# Tuning a minibinder against ribonuclease T1

The target is ribonuclease T1 from the fungal order Glomerellales, an enzyme that cuts RNA. The site is built almost entirely from loops, with a small contribution from a strand.

Target sequence: MHLGAAIIAALSLTGYAFPRQRPGYVRMLPRANDTEISCGQTEYTLTEVRSAADAACQHVEDGTTAGSSSYPHTYRNQEGFDFNGVEGPFVEFPMKTSGVYKGGKPGADRVIINEKCVLAGQITHTGANGNAFVGCEGTS

Starting binder, 74 residues: MTEKEKYEKLAKEFYKLYDKLADLVYEKGIDRLSKEEQELFAKLEYLYREQGDEKEIREYFKKLKELYEKMKKQ

Computed backbone of the complex, before any changes:
Amino acid sequence: MHLGAAIIAALSLTGYAFPRQRPGYVRMLPRANDTEISCGQTEYTLTEVRSAADAACQHVEDGTTAGSSSYPHTYRNQEGFDFNGVEGPFVEFPMKTSGVYKGGKPGADRVIINEKCVLAGQITHTGANGNAFVGCEGTS
Amino acid sequence: MTEKEKYEKLAKEFYKLYDKLADLVYEKGIDRLSKEEQELFAKLEYLYREQGDEKEIREYFKKLKELYEKMKKQ
């Protein structure tokens, strides 16, 4: 009698009630350069990249966006980045040296994560035509 | 409801509807749009990505709805 209920409860706890990754945490792929990443003329520390990615992940998990903005939202990858083999679906979120994006004008630079909060890369309008993106340093 | 809260609700409705439209457009093919409609879609994407001001969001909301309804029927 206890075995059936315990097995179902244990599977429910392990399968469905497992703690999700802590809010604001993303899985990052190793990089060859750990110091800074350039998007056009703007350089980001890995801490700044991680902070933006963690905020995006927390919004995805909470089902929210920053302020009145559309961010984070789906990035459909029309530009065809391979993101070092990280699979979609992707979301984009603004990345700024002034701090984590809270709403307002997003600027040119984005961090990209997937729905499992894996960091896929960084992209920018800087150096691209119109509303398109090119990869920041290390993103292809 | 404050004017800020009213605008936040409106803006989020605009962005959600754009997402639905974009899903249809990329599923069915952007070549299904006339050149004029492609220009509208690019403007809607700009507002979505760059966060249009309230005047822009209100101005384009009807056009967004109309394009969405057209794409649903195709």

The site takes in the target's loop residues from T65 to Q78, others around P106, H125 and N131, and R110 on the strand. Every structure and change in binding here is a prediction, not a measurement. The starting binder has no reliable pose on the target, and each candidate is built on the running best and compared with it.

## E13K+E45Q

Binder E13 lies in helix 1 and E45 in helix 2, with no dependable contacts to describe yet. Would you expect E13K+E45Q to help the binder engage the target?

Yes, it should help, and this candidate becomes the running best. Q45 hydrogen-bonds to target N131, while K13 makes no lasting contact. An amide pairs naturally with an asparagine, but the substitutions arrive together, so neither can claim the gain.

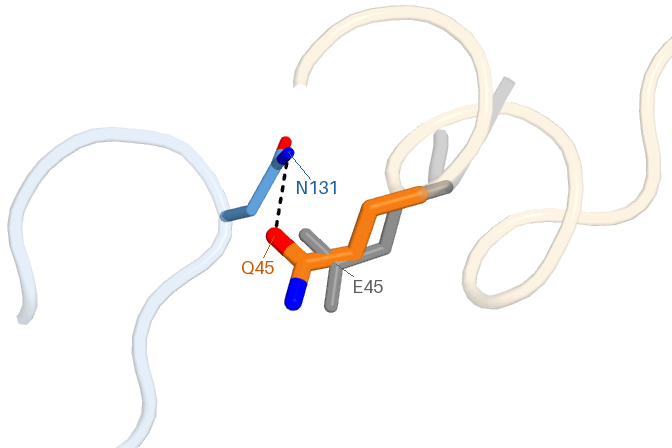
E45Q beside target N131, with the old side chain in gray, the new one in orange and the target in blue. These views use one predicted model apiece and draw its polar contacts as dashes; only those that persist from model to model count as bonds in the text.

## A11H+D19W

In helix 1, binder A11 grazes target S68, and D19 holds target R76 through a salt bridge and a backbone hydrogen bond. Weaker or stronger: the binder with A11H+D19W?

Much weaker, the prediction says, with no reliable pose. Losing the acid opposite R76 is a plausible cause, though the larger histidine may contribute.

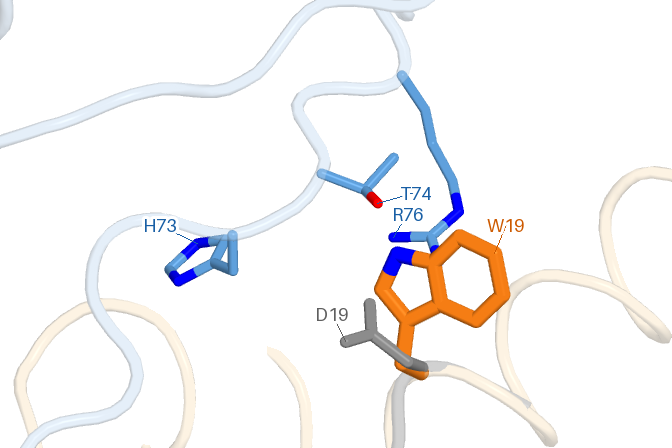
D19W laid onto the earlier pose, with target H73, T74 and R76.

## D19Y

Here only binder D19, the salt-bridge partner of target R76, changes. Should we expect tyrosine to boost binding?

No, expect a decline. The pose becomes uncertain. A ring can stack against arginine, but that apparently cannot replace a negative charge here.

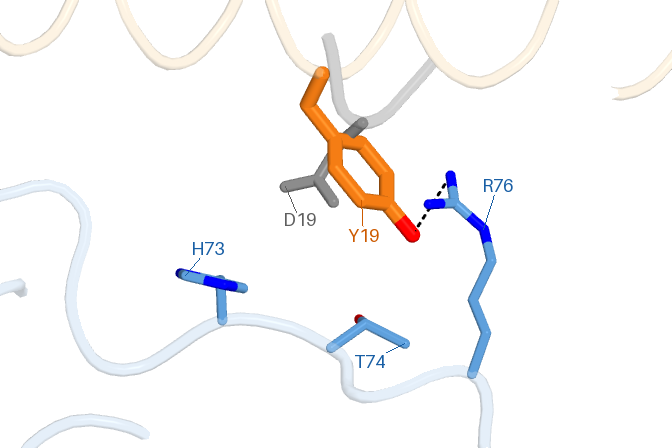
D19Y with target H73, T74 and R76.

## D23Q

One helical turn along, binder D23 also forms a salt bridge with target R76. Would you expect D23Q to loosen the binder's hold?

Yes, the modelled hold loosens, and no clear pose emerges. Glutamine can hydrogen-bond but is neutral, which suggests that R76 favors having both aspartates nearby.

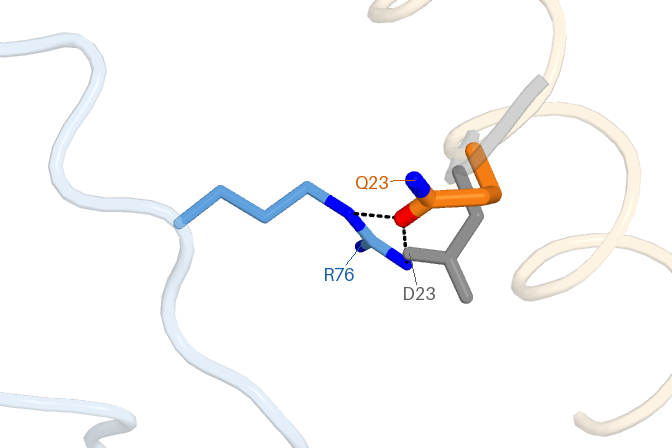
D23Q with target R76.

## E50G

Binder E50, in helix 2, makes a salt bridge with target R110 and a hydrogen bond to target H125. Would E50G help engagement?

No, it should hinder it, and the binder's placement becomes unclear. Glycine has no side chain to make either contact, and its flexibility may also fray the helix.

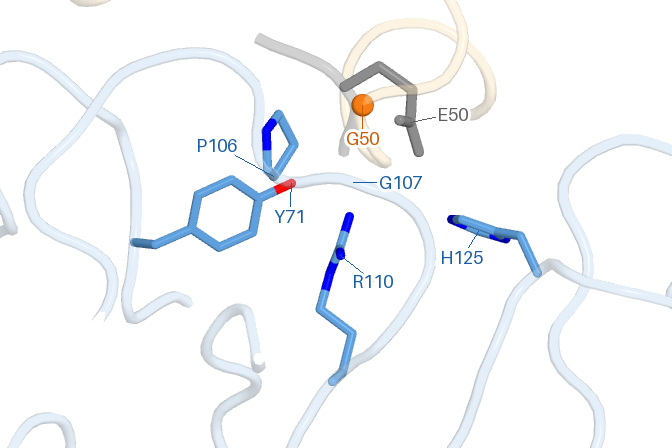
E50G near target P106, R110 and H125.

## D19F

This substitution puts phenylalanine where binder D19 pairs with target R76. Weaker or stronger?

Far weaker in the prediction, without a trustworthy pose. As with tyrosine, the charge is gone. The steeper drop might reflect the lack of even a hydroxyl for this polar patch.

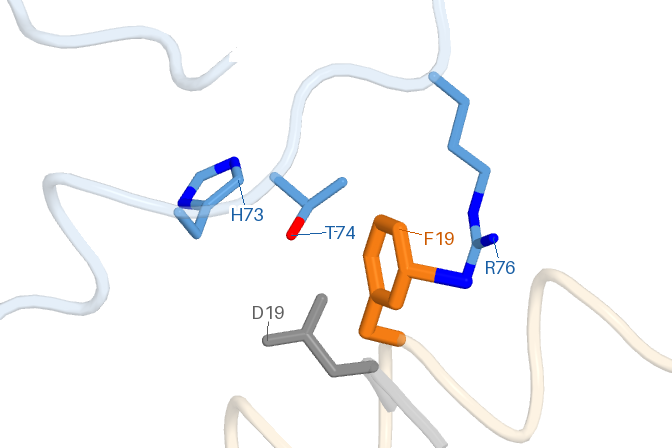
D19F with target H73, T74 and R76.

## K12E

From helix 1, binder K12 hydrogen-bonds to target T65 and the backbone of G67. Should we expect K12E to boost binding?

No, expect a steep decline. The binder no longer settles into a pose. Lysine donates hydrogen bonds from the end of a long arm, whereas glutamate accepts them, so it probably cannot serve the same oxygens.

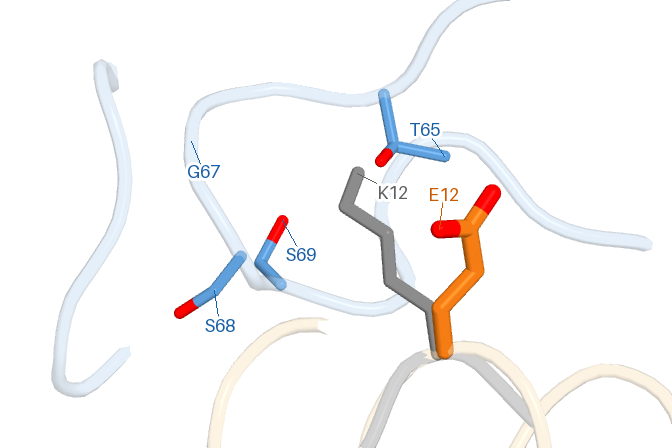
K12E laid onto the earlier pose, with target T65, G67, S68 and S69.

## Q51G

Binder Q51 sits in the loop after helix 2. It rests against target S69, S70, Y71 and P106, hydrogen-bonds to S70, and has a backbone hydrogen bond to target K105. Would Q51G loosen the hold?

Yes, a looser hold is predicted, with the pose in doubt. Glycine likely leaves this niche empty and its polar groups unpartnered.

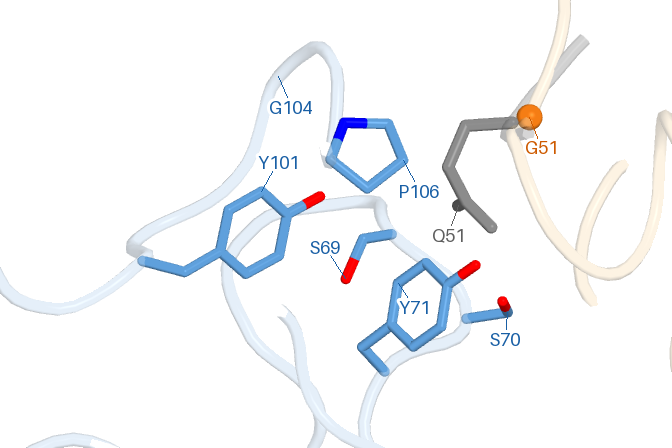
Q51G among target S69, S70, Y71 and P106.

## D19A+Y48S

Binder D19 pairs with target R76. Y48, in helix 2, lies against target S70 and H73 and makes a backbone hydrogen bond to S70. Would D19A+Y48S help engagement?

No, it should hinder it badly, and no dependable pose remains. A salt bridge and a packing surface are removed at once, so their shares of the loss cannot be separated.

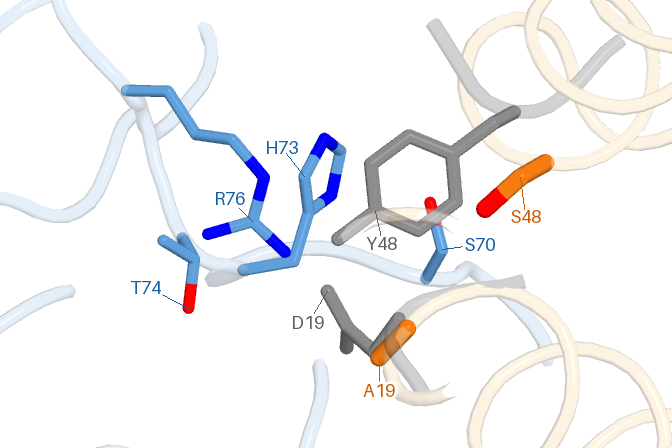
Y48S and D19A with target S70, H73, T74 and R76.

## K4E

Binder K4, near the start of helix 1, makes no persistent contact with the target. Weaker or stronger: the binder with K4E?

Stronger, by prediction, and K4E joins the running best. E4 has no persistent contact either, so the interface does not explain the gain. Acidic residues often stabilize the beginning of a helix, but that is only a guess here.

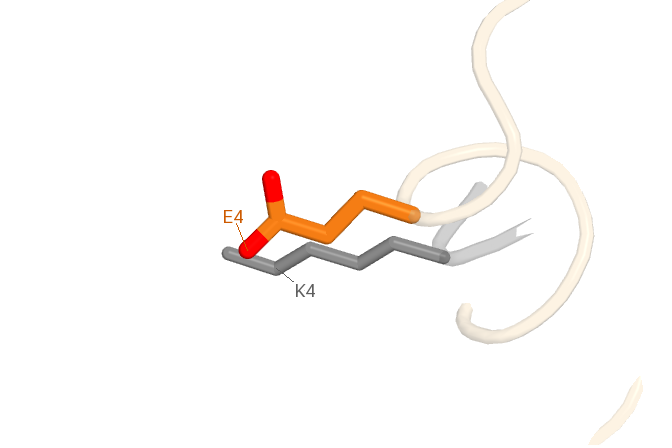
K4E, with no target residue close enough to draw.

## R49Y

Binder R49, in helix 2, forms a salt bridge with target E79, hydrogen-bonds to the backbone of target N131 and leans on F133. It also has backbone hydrogen bonds to target Y71 and R110. Should we expect R49Y to boost binding?

No, expect a sharp decline, with no reliable pose. A rigid, neutral ring probably cannot reproduce the reach and multiple hydrogen bonds of arginine.

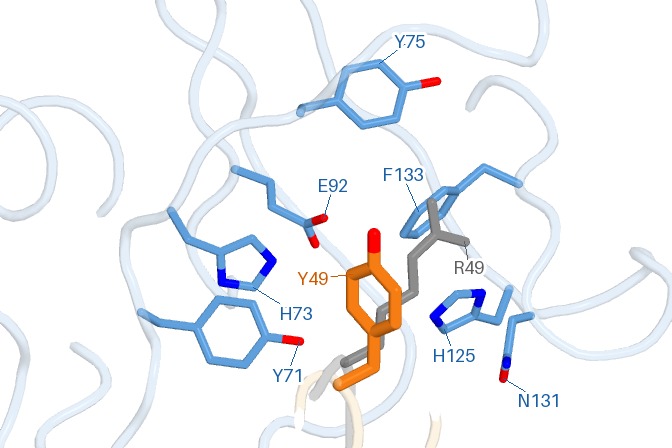
R49Y among target Y71, H73, H125, N131 and F133.

## A22I+Q51I

Binder A22, in helix 1, just brushes target R76, while Q51 fills the niche by target S69, S70, Y71 and P106 and hydrogen-bonds to S70. Would A22I+Q51I loosen the hold?

Yes, it loosens in the model. I22 packs against R76, and I51 keeps the packing in the niche but loses the bonds to S70. Binder Y7 gains contact with target S68, yet D19 lets go of R76 and binder A42 loses its backbone bond to target N131. Extra packing seems a poor trade for these polar contacts, whichever substitution is responsible.

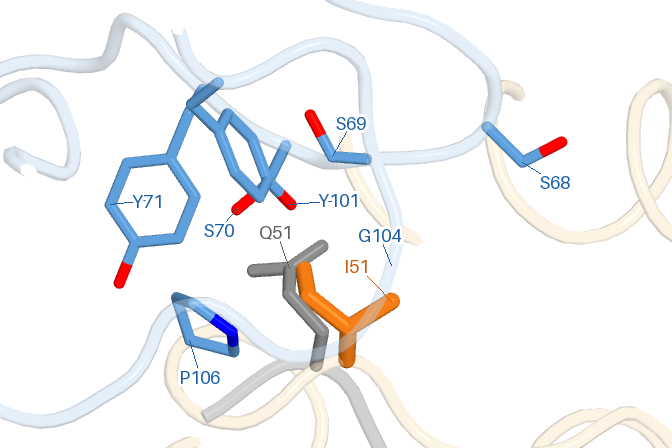
Q51I among target S69, S70, Y71 and P106.

## Q45V

Binder Q45 lies against target N131 and hydrogen-bonds to it. Would you expect Q45V to help engagement?

No, it should hinder it. V45 only skims N131. Valine is shorter, has no polar group and is less comfortable in a helix, any of which could account for the drop.

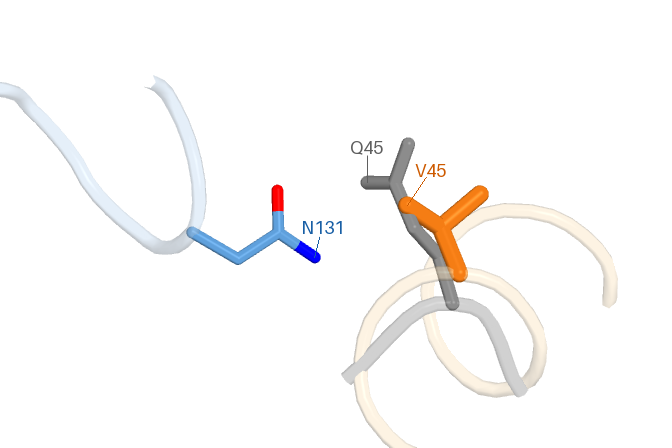
Q45V beside target N131.

## E50D

Binder E50 reaches target R110 and H125, and E50D keeps its charge on a side chain one carbon shorter. Weaker or stronger?

Much weaker, according to the prediction, and the pose is uncertain. Charge alone is evidently insufficient. Reach may matter, and aspartate, like glycine, suits a helix less well. Without a pose, it is unclear why it fares worse than glycine.

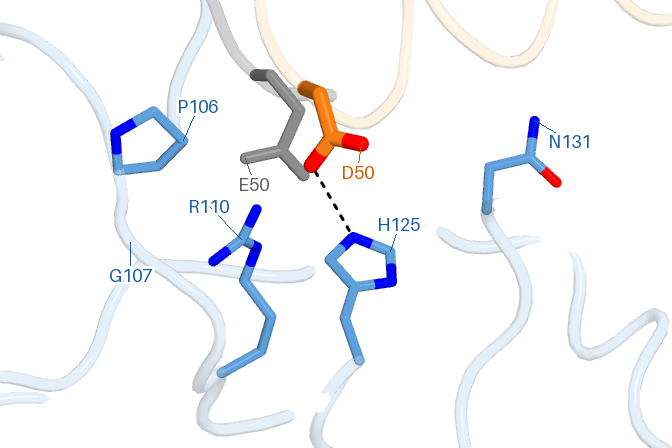
E50D near target P106, R110, H125 and N131.

## Y48I

Binder Y48 packs against target S70 and H73, with a backbone hydrogen bond to S70. Should we expect Y48I to boost binding?

Yes, a large boost is predicted, and this becomes the running best. I48 keeps the backbone bond and the contact with H73 but no longer packs against S70. In helix 1, binder Y7 now rests on target S68 and Y15 hydrogen-bonds to that residue's backbone. A more compact hydrophobic side chain may let the binder seat better against this loop.

The shift has apparent costs. Binder R49 gives up its salt bridge with target E79 and its bonds to R110 and the N131 backbone, and now sits near the like charge of R110.

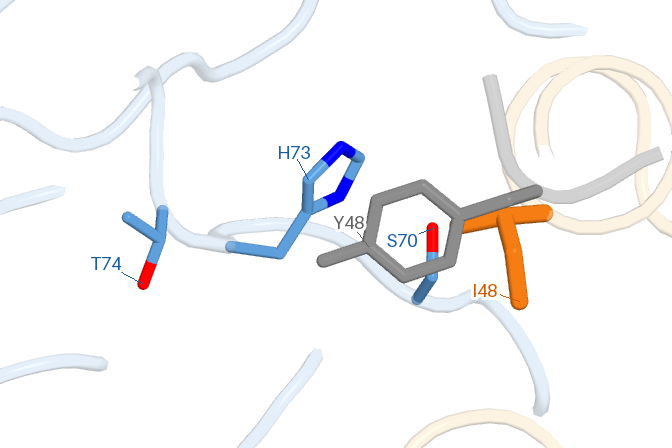
Y48I with target S70, H73 and T74.

## Q45E+E50K

In the current pose, binder Q45 only grazes target N131, and E50 only grazes target P106. Would Q45E+E50K loosen the hold?

Yes, the predicted hold loosens greatly, and the pose becomes unreliable. Such faint contacts do not explain so large a loss. Lysine might be repelled by target R110, but the return of glutamate at 45 could also matter.

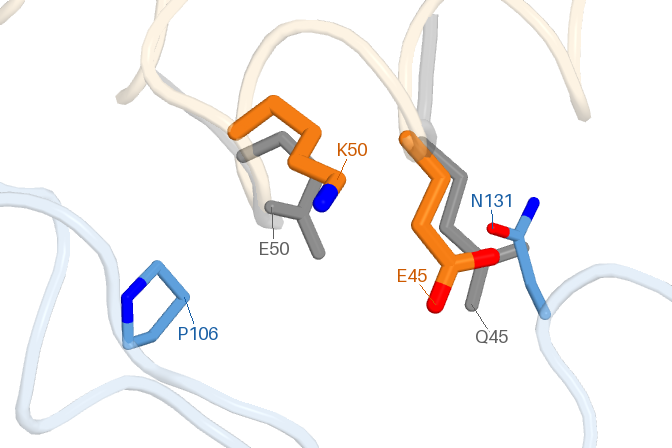
E50K and Q45E laid onto the earlier pose, with target P106 and N131.

## D19N+A22V

Binder D19 keeps its salt bridge with target R76, and A22 now packs against the same arginine. Would D19N+A22V help engagement?

No, it should hinder it severely, leaving no clear pose. Asparagine has the shape of aspartate without the charge, so the loss fits the other substitutions at 19. Valine may also crowd R76.

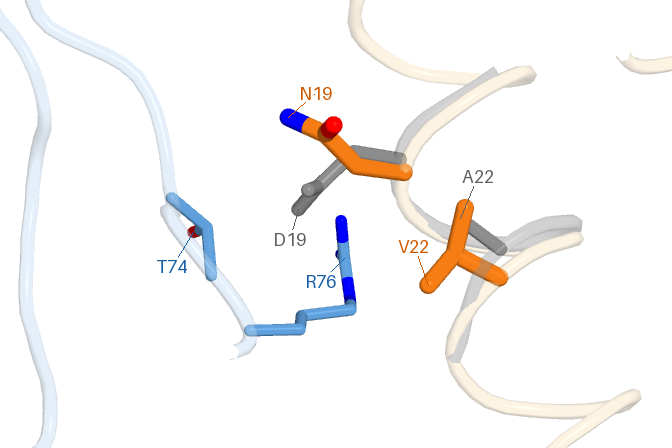
D19N and A22V laid onto the earlier pose, with target T74 and R76.

## E8L

Binder E8, in helix 1, rests against target S68. Weaker or stronger: the binder with E8L?

Far weaker, as computed, with no settled pose. One packing contact hardly explains this, though leucine may be a poor match for such a polar loop.

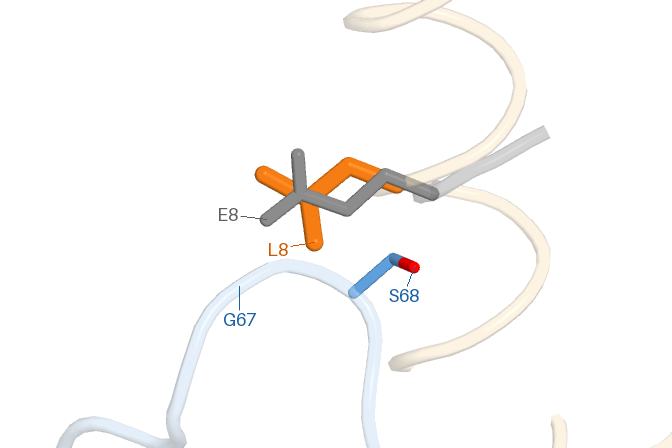
E8L beside target G67 and S68.

## The best design

The overall best carries K4E+E13K+E45Q+Y48I. It is predicted to bind far better than the starting design, with a confidently modelled interface.

Final sequence: MTEEEKYEKLAKKFYKLYDKLADLVYEKGIDRLSKEEQELFAKLQYLIREQGDEKEIREYFKKLKELYEKMKKQ

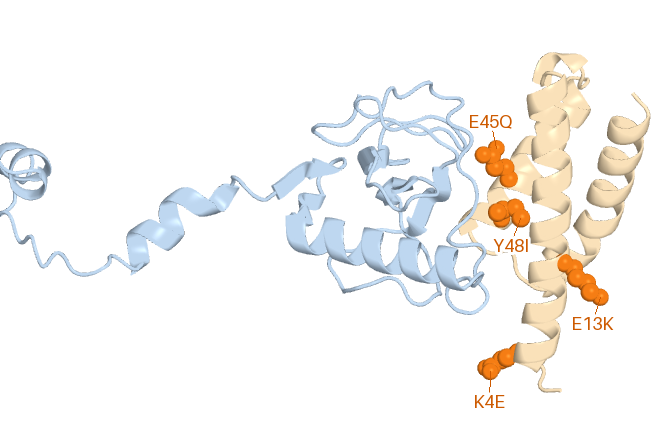
The final complex, with the target in pale blue, the binder in pale orange and side chains that differ from the start as orange spheres.

## What this target wants from a binder

The predictions favor acids facing target R76. Binder D19 and D23 supply them, with A22 and Y26 packing alongside. Further back on helix 1, K12 donates hydrogen bonds to target T65 and G67, while Y7, E8 and Y15 line the target's serines from S68 to S70.

On helix 2, they favor a compact hydrophobic isoleucine at 48 against target H73, and an arginine at 49, which ends up hydrogen-bonding to target H125, G130 and N131. Q45, E50 and Q51 are worth keeping, although their final contacts are light. E4 helps for reasons the contacts do not reveal.

The changes to avoid are neutralizing the aspartates, reversing the charge at 12, shortening the side chains at 50 or 51, and putting rings or greasy side chains in place of the polar residues at 8, 19, 45 and 49.